The starting design was a 124-residue nanobody directed at a cytochrome c domain-containing protein from Bacteroidota, of which the sequence below may be a single domain. All structures and outcomes here were computed, so better and worse refer to predictions about the interface and never to measured affinity.

Target sequence: MFFGFNSAPPKVPDARQVKKSADAVRAGTKIYLDKCQICHDAQDIDMRKKSYTQMMPMLASMVDMEKLSKKEIDQVAAYVYSVSKK

Starting nanobody: QVQLVESGGGLVQAGGSLRLSCAASERLDSFGVMGWFRQAPGKEREFVAAIETSEGDTDYADSVKGRFTISRDNNKNTISLQMNSLKPEDTAVYYCAAGLADVILPESEFYTHWGQGTQVTVSS

Here is the predicted structure of the unmutated complex.
Amino acid sequence: MFFGFNSAPPKVPDARQVKKSADAVRAGTKIYLDKCQICHDAQDIDMRKKSYTQMMPMLASMVDMEKLSKKEIDQVAAYVYSVSKK
Amino acid sequence: QVQLVESGGGLVQAGGSLRLSCAASERLDSFGVMGWFRQAPGKEREFVAAIETSEGDTDYADSVKGRFTISRDNNKNTISLQMNSLKPEDTAVYYCAAGLADVILPESEFYTHWGQGTQVTVSS
């Protein structure tokens, strides 16, 4: 019997947990550009029209598919947050 | 589709001043950061100054701090670079650049849109 659906620890940080340092954004930008070949148009100004929360499902899918480490997840989340609508 | 067009370059005596402008074809808030780079003959393109959108924070290369001031005018969709106390070593092609992330990073790879450049020549 499954004892309810506990949310697994989130694979990506929520907006409060995201690292906001320039170093994290720098590293995360490189990961994002390297890993998202379908999204090479992803440095599109349209990315700035979505909140981080709206982007989280795409980010979670990408980090799972690319099997990113915890450090890499934090870094790429920093990039996505830095682009997202505030 | 996005275009950045620089203007205001020219020849100036050492100690003089110039003001560069960059007109954007999109609203400035479509970008997370805008700024200026420069490239002298035979050198790598180097960061000069930038202003980020969300907080309006600025940053400058050490070589220009105190002499150059970046500003923006959202109504005119322009950013500007006021350059004072110019030195011959400031001679370069100056490029306007814009990036998506709301952070100032000096590496050119983080800027996705670039102008064609405007020449600044400082004579001794």

Residues are numbered sequentially along each chain, without an antibody numbering scheme. The nanobody sat mainly on target helices, with CDR3 making most of the contacts. Its V103, L105, E107 and F110 lay along the helical face bearing target A22, V25, R26 and T29. Binder L100, A101 and D102 reached between the target's Q43 to R48 segment and its C-terminal S82, V83 and K86. Alongside them, CDR1 met target I45 and R48.

## Candidate 1: F110K

The first change put lysine in place of binder F110, a CDR3 residue resting against target R26 and T29. The candidate scored far below the starting design. No reliable bound arrangement emerged, but a plausible explanation is that a hydrophobic contact had been traded for a positive charge beside the target's basic R26 and K30.

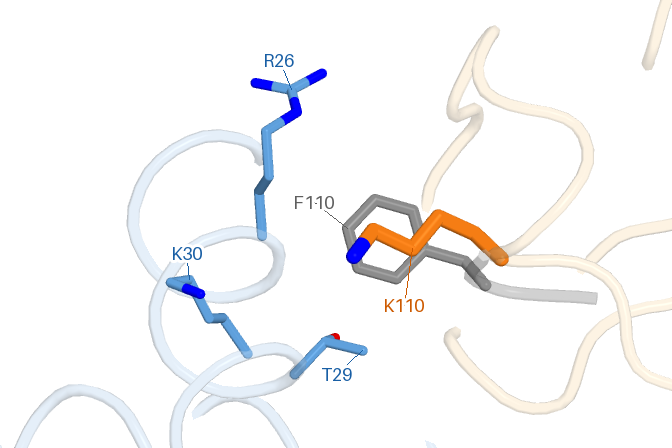
F110K is shown with the old side chain in gray, the new one in orange, and target R26, T29 and K30 in blue. Each close-up shows one of several predicted models, with close polar atoms joined by dashes; only those that persist from model to model count as bonds in the text.

## Candidate 2: L100Y

Binder L100 touched target Q43, D44, I45 and V83, and its backbone hydrogen-bonded to R48. With tyrosine in its place, the nanobody was predicted to bind worse. The complex could not be modelled with confidence, so it is only an inference that the larger, rigid ring fitted poorly between the two target segments.

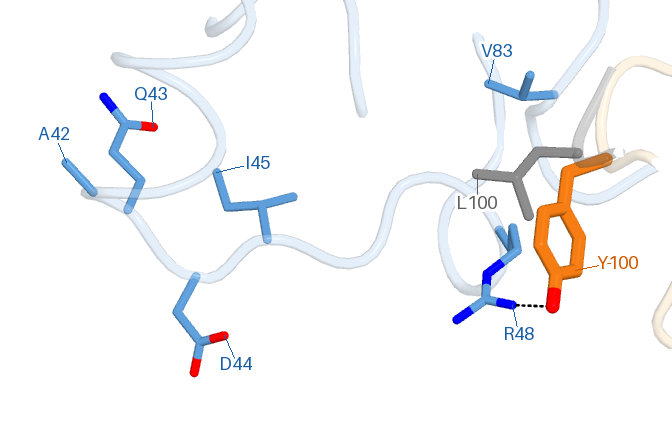
L100Y is shown among target Q43, D44, I45, R48 and V83.

## Candidate 3: L100K

The same leucine, with its nonpolar contacts to target I45 and V83, was next changed to lysine. This was expected to hurt, and the starting design remained the current lead. Placement on the target was again uncertain. Lysine may have been unwelcome near target R48, and the two replacements together suggested a preference for a compact, nonpolar side chain.

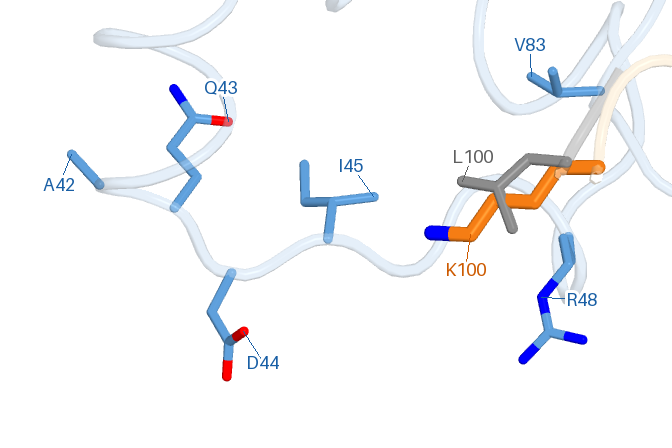
L100K is shown with target Q43, D44, I45, R48 and V83.

## Candidate 4: D29S

In CDR1, serine replaced binder D29, which only grazed target R48. The modelled interface improved, and D29S was carried forward. Serine itself made no more contact than aspartate had. Elsewhere, binder L100 settled against target R48, and binder D102 took over from A101 in packing against target S82. The benefit may have been an indirect adjustment of the loops, since contacts at the changed position did not explain it.

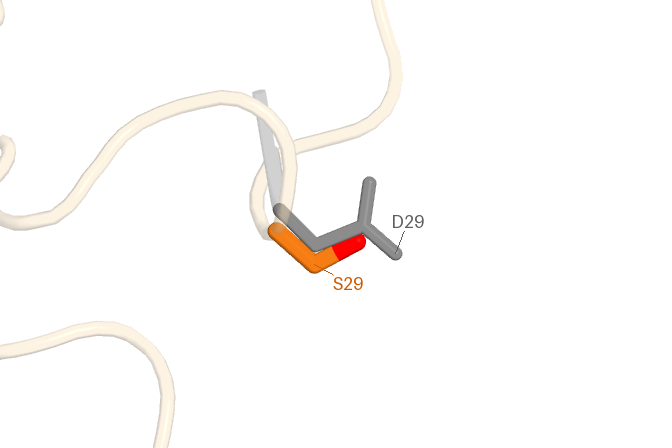
D29S is shown with no target residue near enough to be drawn.

## Candidate 5: A101S

Binder A101, now only brushing target V25, S82 and V83, was changed to serine. The candidate scored above the current lead and replaced it. The new residue formed a hydrogen bond with target S82. Serine adds just a hydroxyl to alanine, so it probably gained a polar partner without demanding much more room.

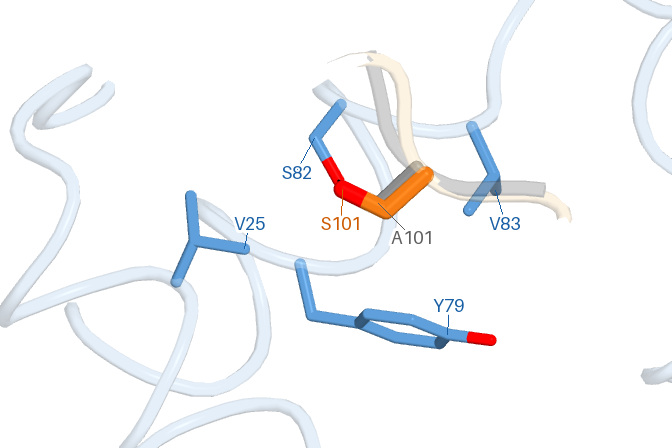
A101S is shown beside target V25, Y79, S82 and V83.

## Candidate 6: F31L

Leucine was substituted for binder F31, whose ring lay against target I45 while its backbone hydrogen-bonded to R48. The change was predicted to weaken binding. Leucine scarcely reached either residue, and binder E26 also lost its contact with target I45. Hydrophobic character alone seemed insufficient here without the reach or shape of the ring.

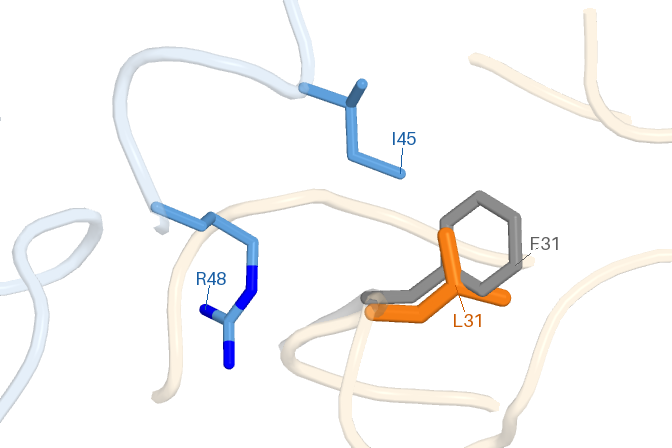
F31L is shown next to target I45 and R48.

## Candidate 7: D102N

In the current lead, binder D102 rested on target S82, shared a backbone-to-backbone hydrogen bond with it, and formed a salt bridge with K86. Changing it to asparagine left the prediction about level, and aspartate stayed. The neutral amide kept both S82 interactions but lost the salt bridge, suggesting that this charge pair contributed little.

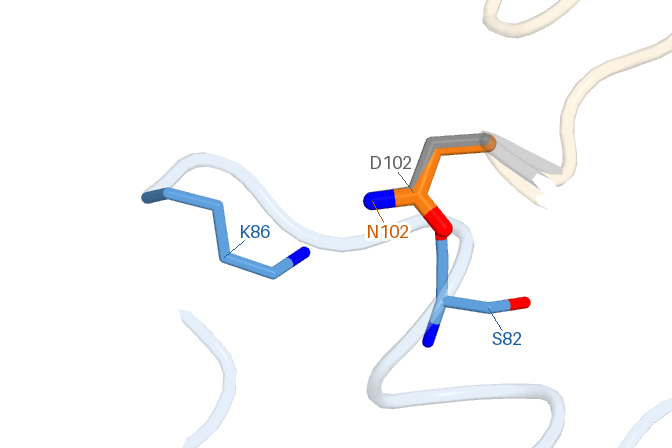
D102N is shown with target S82 and K86.

## Candidate 8: S101R

Arginine took the place of binder S101, the hydrogen-bond partner of target S82. The modelled interface deteriorated sharply, and no dependable binding geometry was found. A long, charged side chain probably could not be accommodated among target V25, Y79 and V83, where alanine and serine had both fitted.

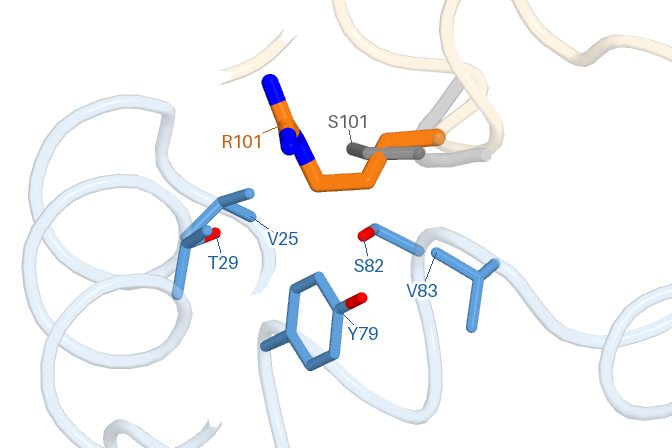
S101R is shown among target V25, T29, Y79, S82 and V83.

## Candidate 9: F110L

Binder F110, by now in contact with target R26, T29 and K30, was changed to leucine. This candidate was predicted to bind better and became the current lead, carrying D29S, A101S and F110L.

Leucine kept the same partners. Meanwhile binder S101 gained contact with target Y79, binder E107 packed against target R26, and a backbone hydrogen bond to target R48 passed from binder F31 to S29. A smaller hydrophobic residue may have let the loops seat more closely while still covering the nonpolar stems of target R26 and K30, without the charge that lysine had brought.

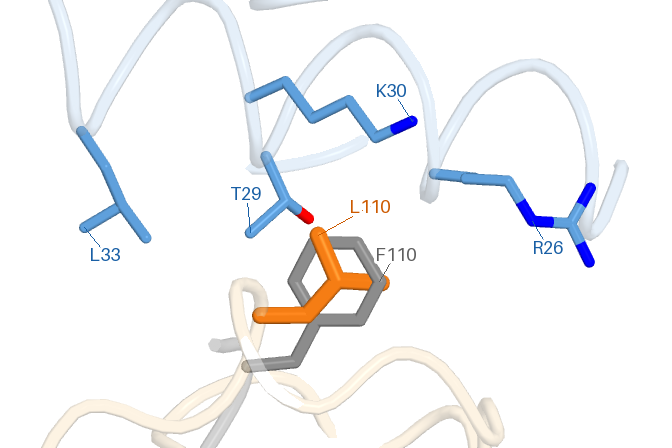
F110L is shown against target R26, T29, K30 and L33.

## Candidate 10: L105Y

Tyrosine replaced binder L105, which lay against target V25 and R26. The result scored far below the current lead. Tyrosine retained only the R26 contact. Binder S101 and D102 both lost their hydrogen bonds to target S82, and S101 also left target Y79. The bulky ring seemed to have displaced a neighbouring stretch of CDR3.

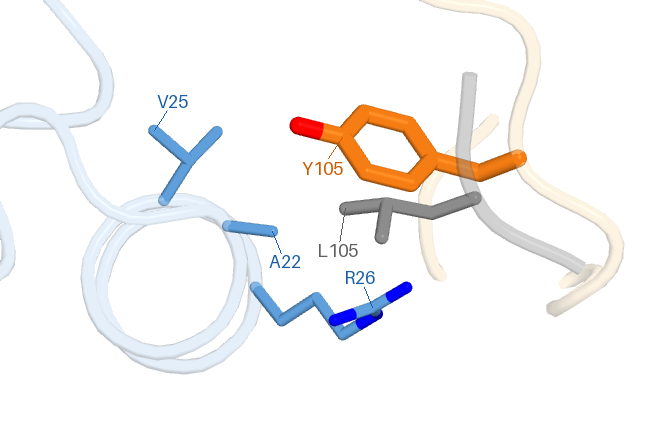
L105Y is shown beside target A22, V25 and R26.

## Candidate 11: V103A

Binder V103, which covered target A22 and V25, was trimmed to alanine. The change was predicted to weaken binding greatly. Alanine still touched V25 but no longer reached A22, and no other contacts changed. The likely cost was poorer burial of a small hydrophobic patch that valine's branches had covered.

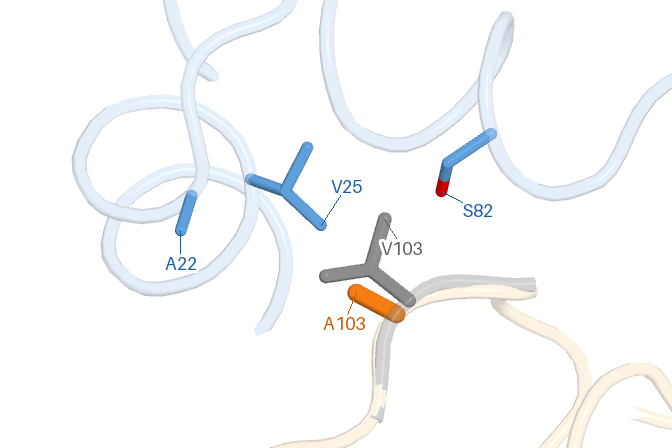
V103A is shown with target A22, V25 and S82.

## Candidate 12: E107A

Alanine was next placed at binder E107, which lay along target R26 and formed a salt bridge with it. This was expected to hurt badly. Alanine hardly met the arginine, binder L105 lost target V25, and the salt bridge between binder E109 and target K30 disappeared. The glutamate probably helped to hold this part of CDR3 in register on the basic helix.

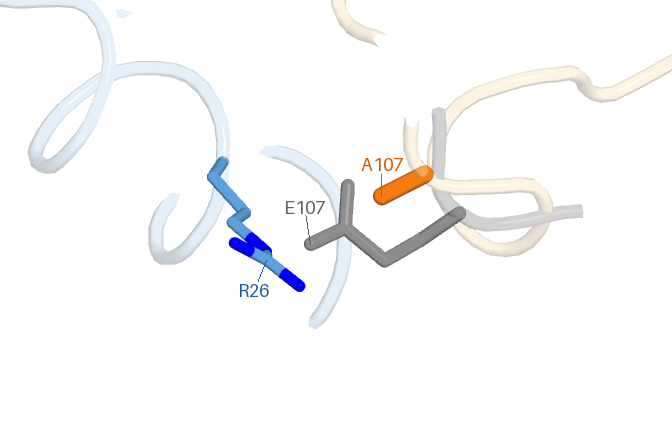
E107A is shown next to target R26.

## Candidate 13: L105T

Binder L105, spanning target V25 and R26, was changed to threonine. The candidate was predicted to bind much worse. Threonine touched only R26, and the hydrogen bonds from binder S101 and D102 to target S82 were lost, along with D102's packing there. A new salt bridge from binder E107 to target K30 did not compensate. Since both a larger and a smaller residue had lost V25, leucine's particular fit appeared to matter.

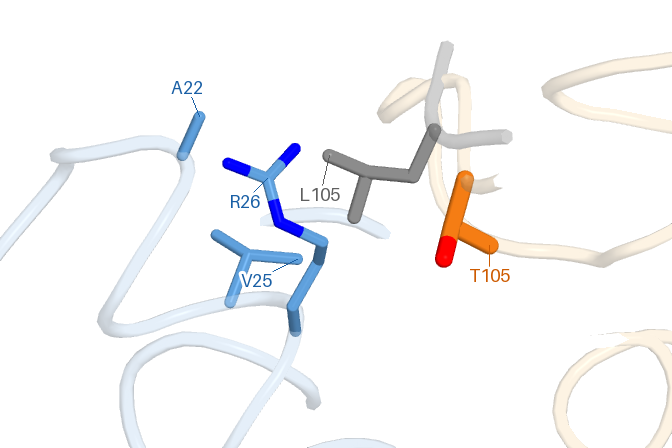
L105T is shown with target A22, V25 and R26.

## Candidate 14: L105N

Asparagine, similar to leucine in size but polar, was then tried at binder L105, over target V25 and R26. The modelled interface deteriorated severely. The amide made only glancing contact with target A22 and R26, while binder D102 and L110 lost their packing against target S82 and K30, respectively. The position apparently needed nonpolar character as well as suitable dimensions.

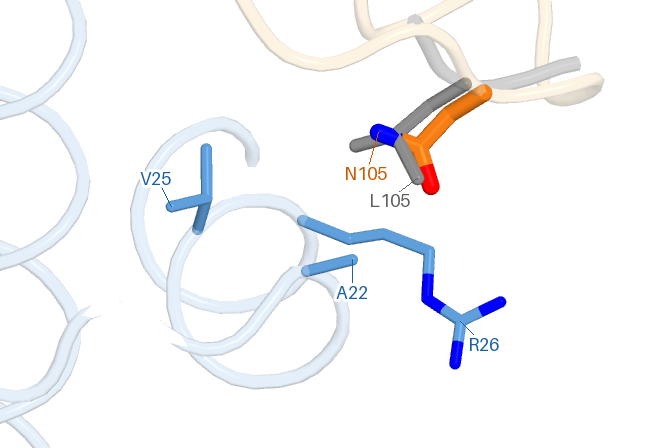
L105N is shown near target A22, V25 and R26.

## Candidate 15: G32W

Binder G32 in CDR1, which had only a marginal contact with target R48, became tryptophan. The candidate scored far below the current lead. Tryptophan did pack against target R48 and V83, and it hydrogen-bonded to the V83 backbone. However, binder S29 and L100 lost their backbone hydrogen bonds to R48, and binder S101 lost target Y79. The added bulk probably disrupted interactions worth more than those it created.

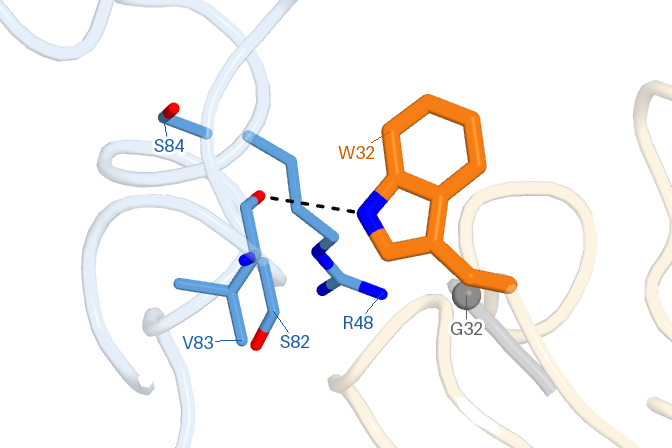
G32W is shown among target R48, S82, V83 and S84.

## Candidate 16: F31K

Lysine replaced binder F31, whose contact in the current lead was with target I45. The nanobody was predicted to bind far worse. Lysine left I45 for target R48 and V83, bringing its positive charge close to K86, and the backbone hydrogen bonds from binder S29 and L100 to R48 were lost. As with leucine, losing I45 was a likely cost, here perhaps compounded by repulsion.

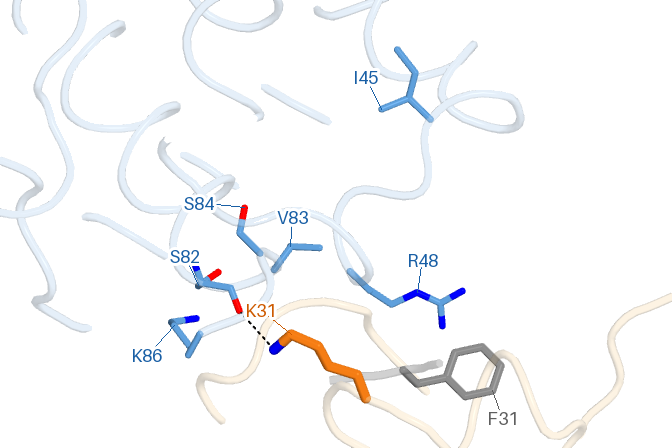
F31K is shown with target I45, R48, V83 and K86.

## Candidate 17: E109W

Binder E109, which touched target K30 and formed a salt bridge with it, was changed to tryptophan. Predicted binding was essentially unchanged, and glutamate was retained. The indole spread across target R26, T29, K30 and L33, but binder S101 lost target Y79 and binder L105 lost target V25. A backbone hydrogen bond to target R48 also moved from binder S29 to F31. The broader packing may simply have offset the lost salt bridge and contacts.

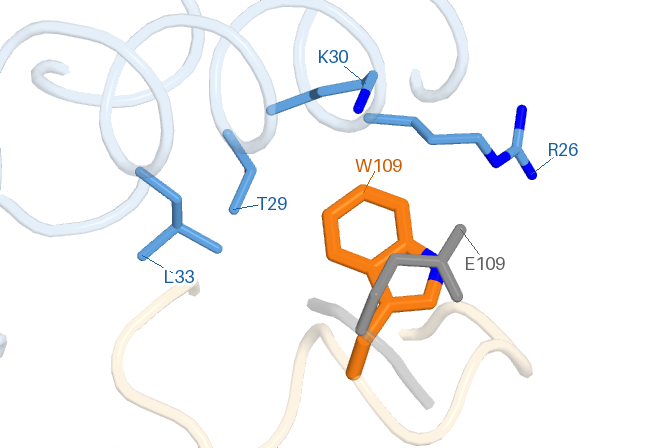
E109W is shown along target R26, T29, K30 and L33.

## Candidate 18: S101V

Valine was substituted for binder S101, which touched target Y79 and hydrogen-bonded to S82. The change was expected to hurt considerably. Valine contacted target V25, Y79 and S82 but had no hydroxyl for the hydrogen bond, and binder L105 and E109 lost packing against target V25 and K30, respectively. Alanine had also lacked a hydroxyl, so crowding by the branched side chain may have added to the penalty.

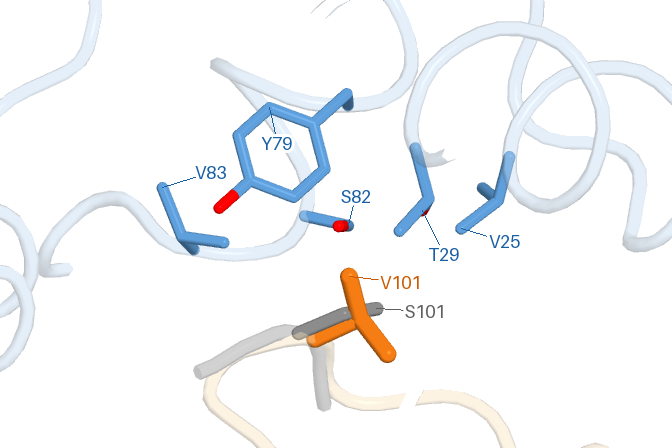
S101V is shown among target V25, T29, Y79, S82 and V83.

## Candidate 19: D102N

Asparagine was tried again at binder D102, now with F110L present. The aspartate still had its packing and backbone hydrogen bond with target S82 and its salt bridge with K86. The candidate scored about level with the current lead and was not adopted. The S82 interactions survived, the salt bridge went, and binder F31 regained a backbone hydrogen bond to target R48. Once more, the charge appeared dispensable.

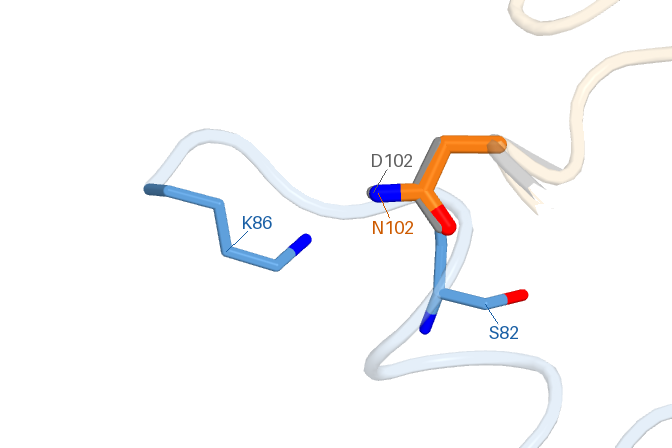
D102N is shown beside target S82 and K86.

## The final design

The best design overall was candidate 9, which combined D29S, A101S and F110L. It scored far above the starting nanobody, and its interface was predicted with confidence.

Final nanobody: QVQLVESGGGLVQAGGSLRLSCAASERLSSFGVMGWFRQAPGKEREFVAAIETSEGDTDYADSVKGRFTISRDNNKNTISLQMNSLKPEDTAVYYCAAGLSDVILPESELYTHWGQGTQVTVSS

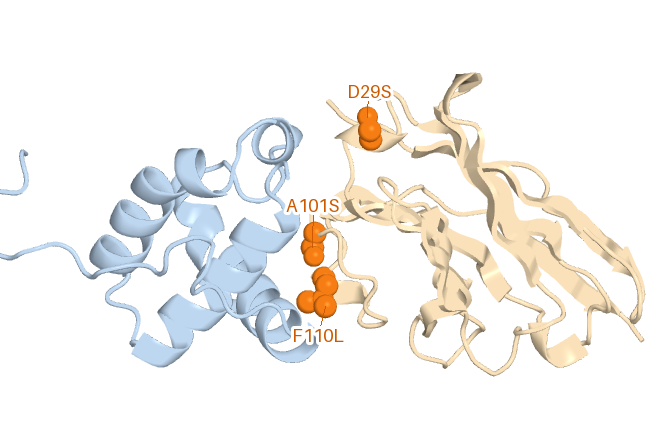
The final complex is shown with the target in pale blue, the binder in pale orange, and side chains that differ from the start as orange spheres.

## What the target wants from a binder

Along the target helix from A22 to K30, the predictions favored medium-sized aliphatic side chains in CDR3: valine at binder position 103 and leucine at 105 and 110. They also favored glutamate at 107, paired with target R26. The charges at binder 102 and 109 were more negotiable, with asparagine and tryptophan, respectively, scoring about as well.

Near target S82, the preferred arrangement was a small hydrogen-bonding serine at binder 101, supported by the backbone of 102. Around target I45 and R48, the predictions favored leucine at binder 100, phenylalanine at 31, serine over aspartate at 29 and glycine over tryptophan at 32, with backbone groups available to bond to R48.

The changes to avoid, by these predictions, were positive charge at binder 31, 100, 101 or 110, added bulk at 32, 100, 101 or 105, and shorter or more polar replacements for F31, V103 and L105. New contacts brought no predicted gain when they came at the expense of the hydrogen bonds to target S82 or of those from the binder backbone to target R48.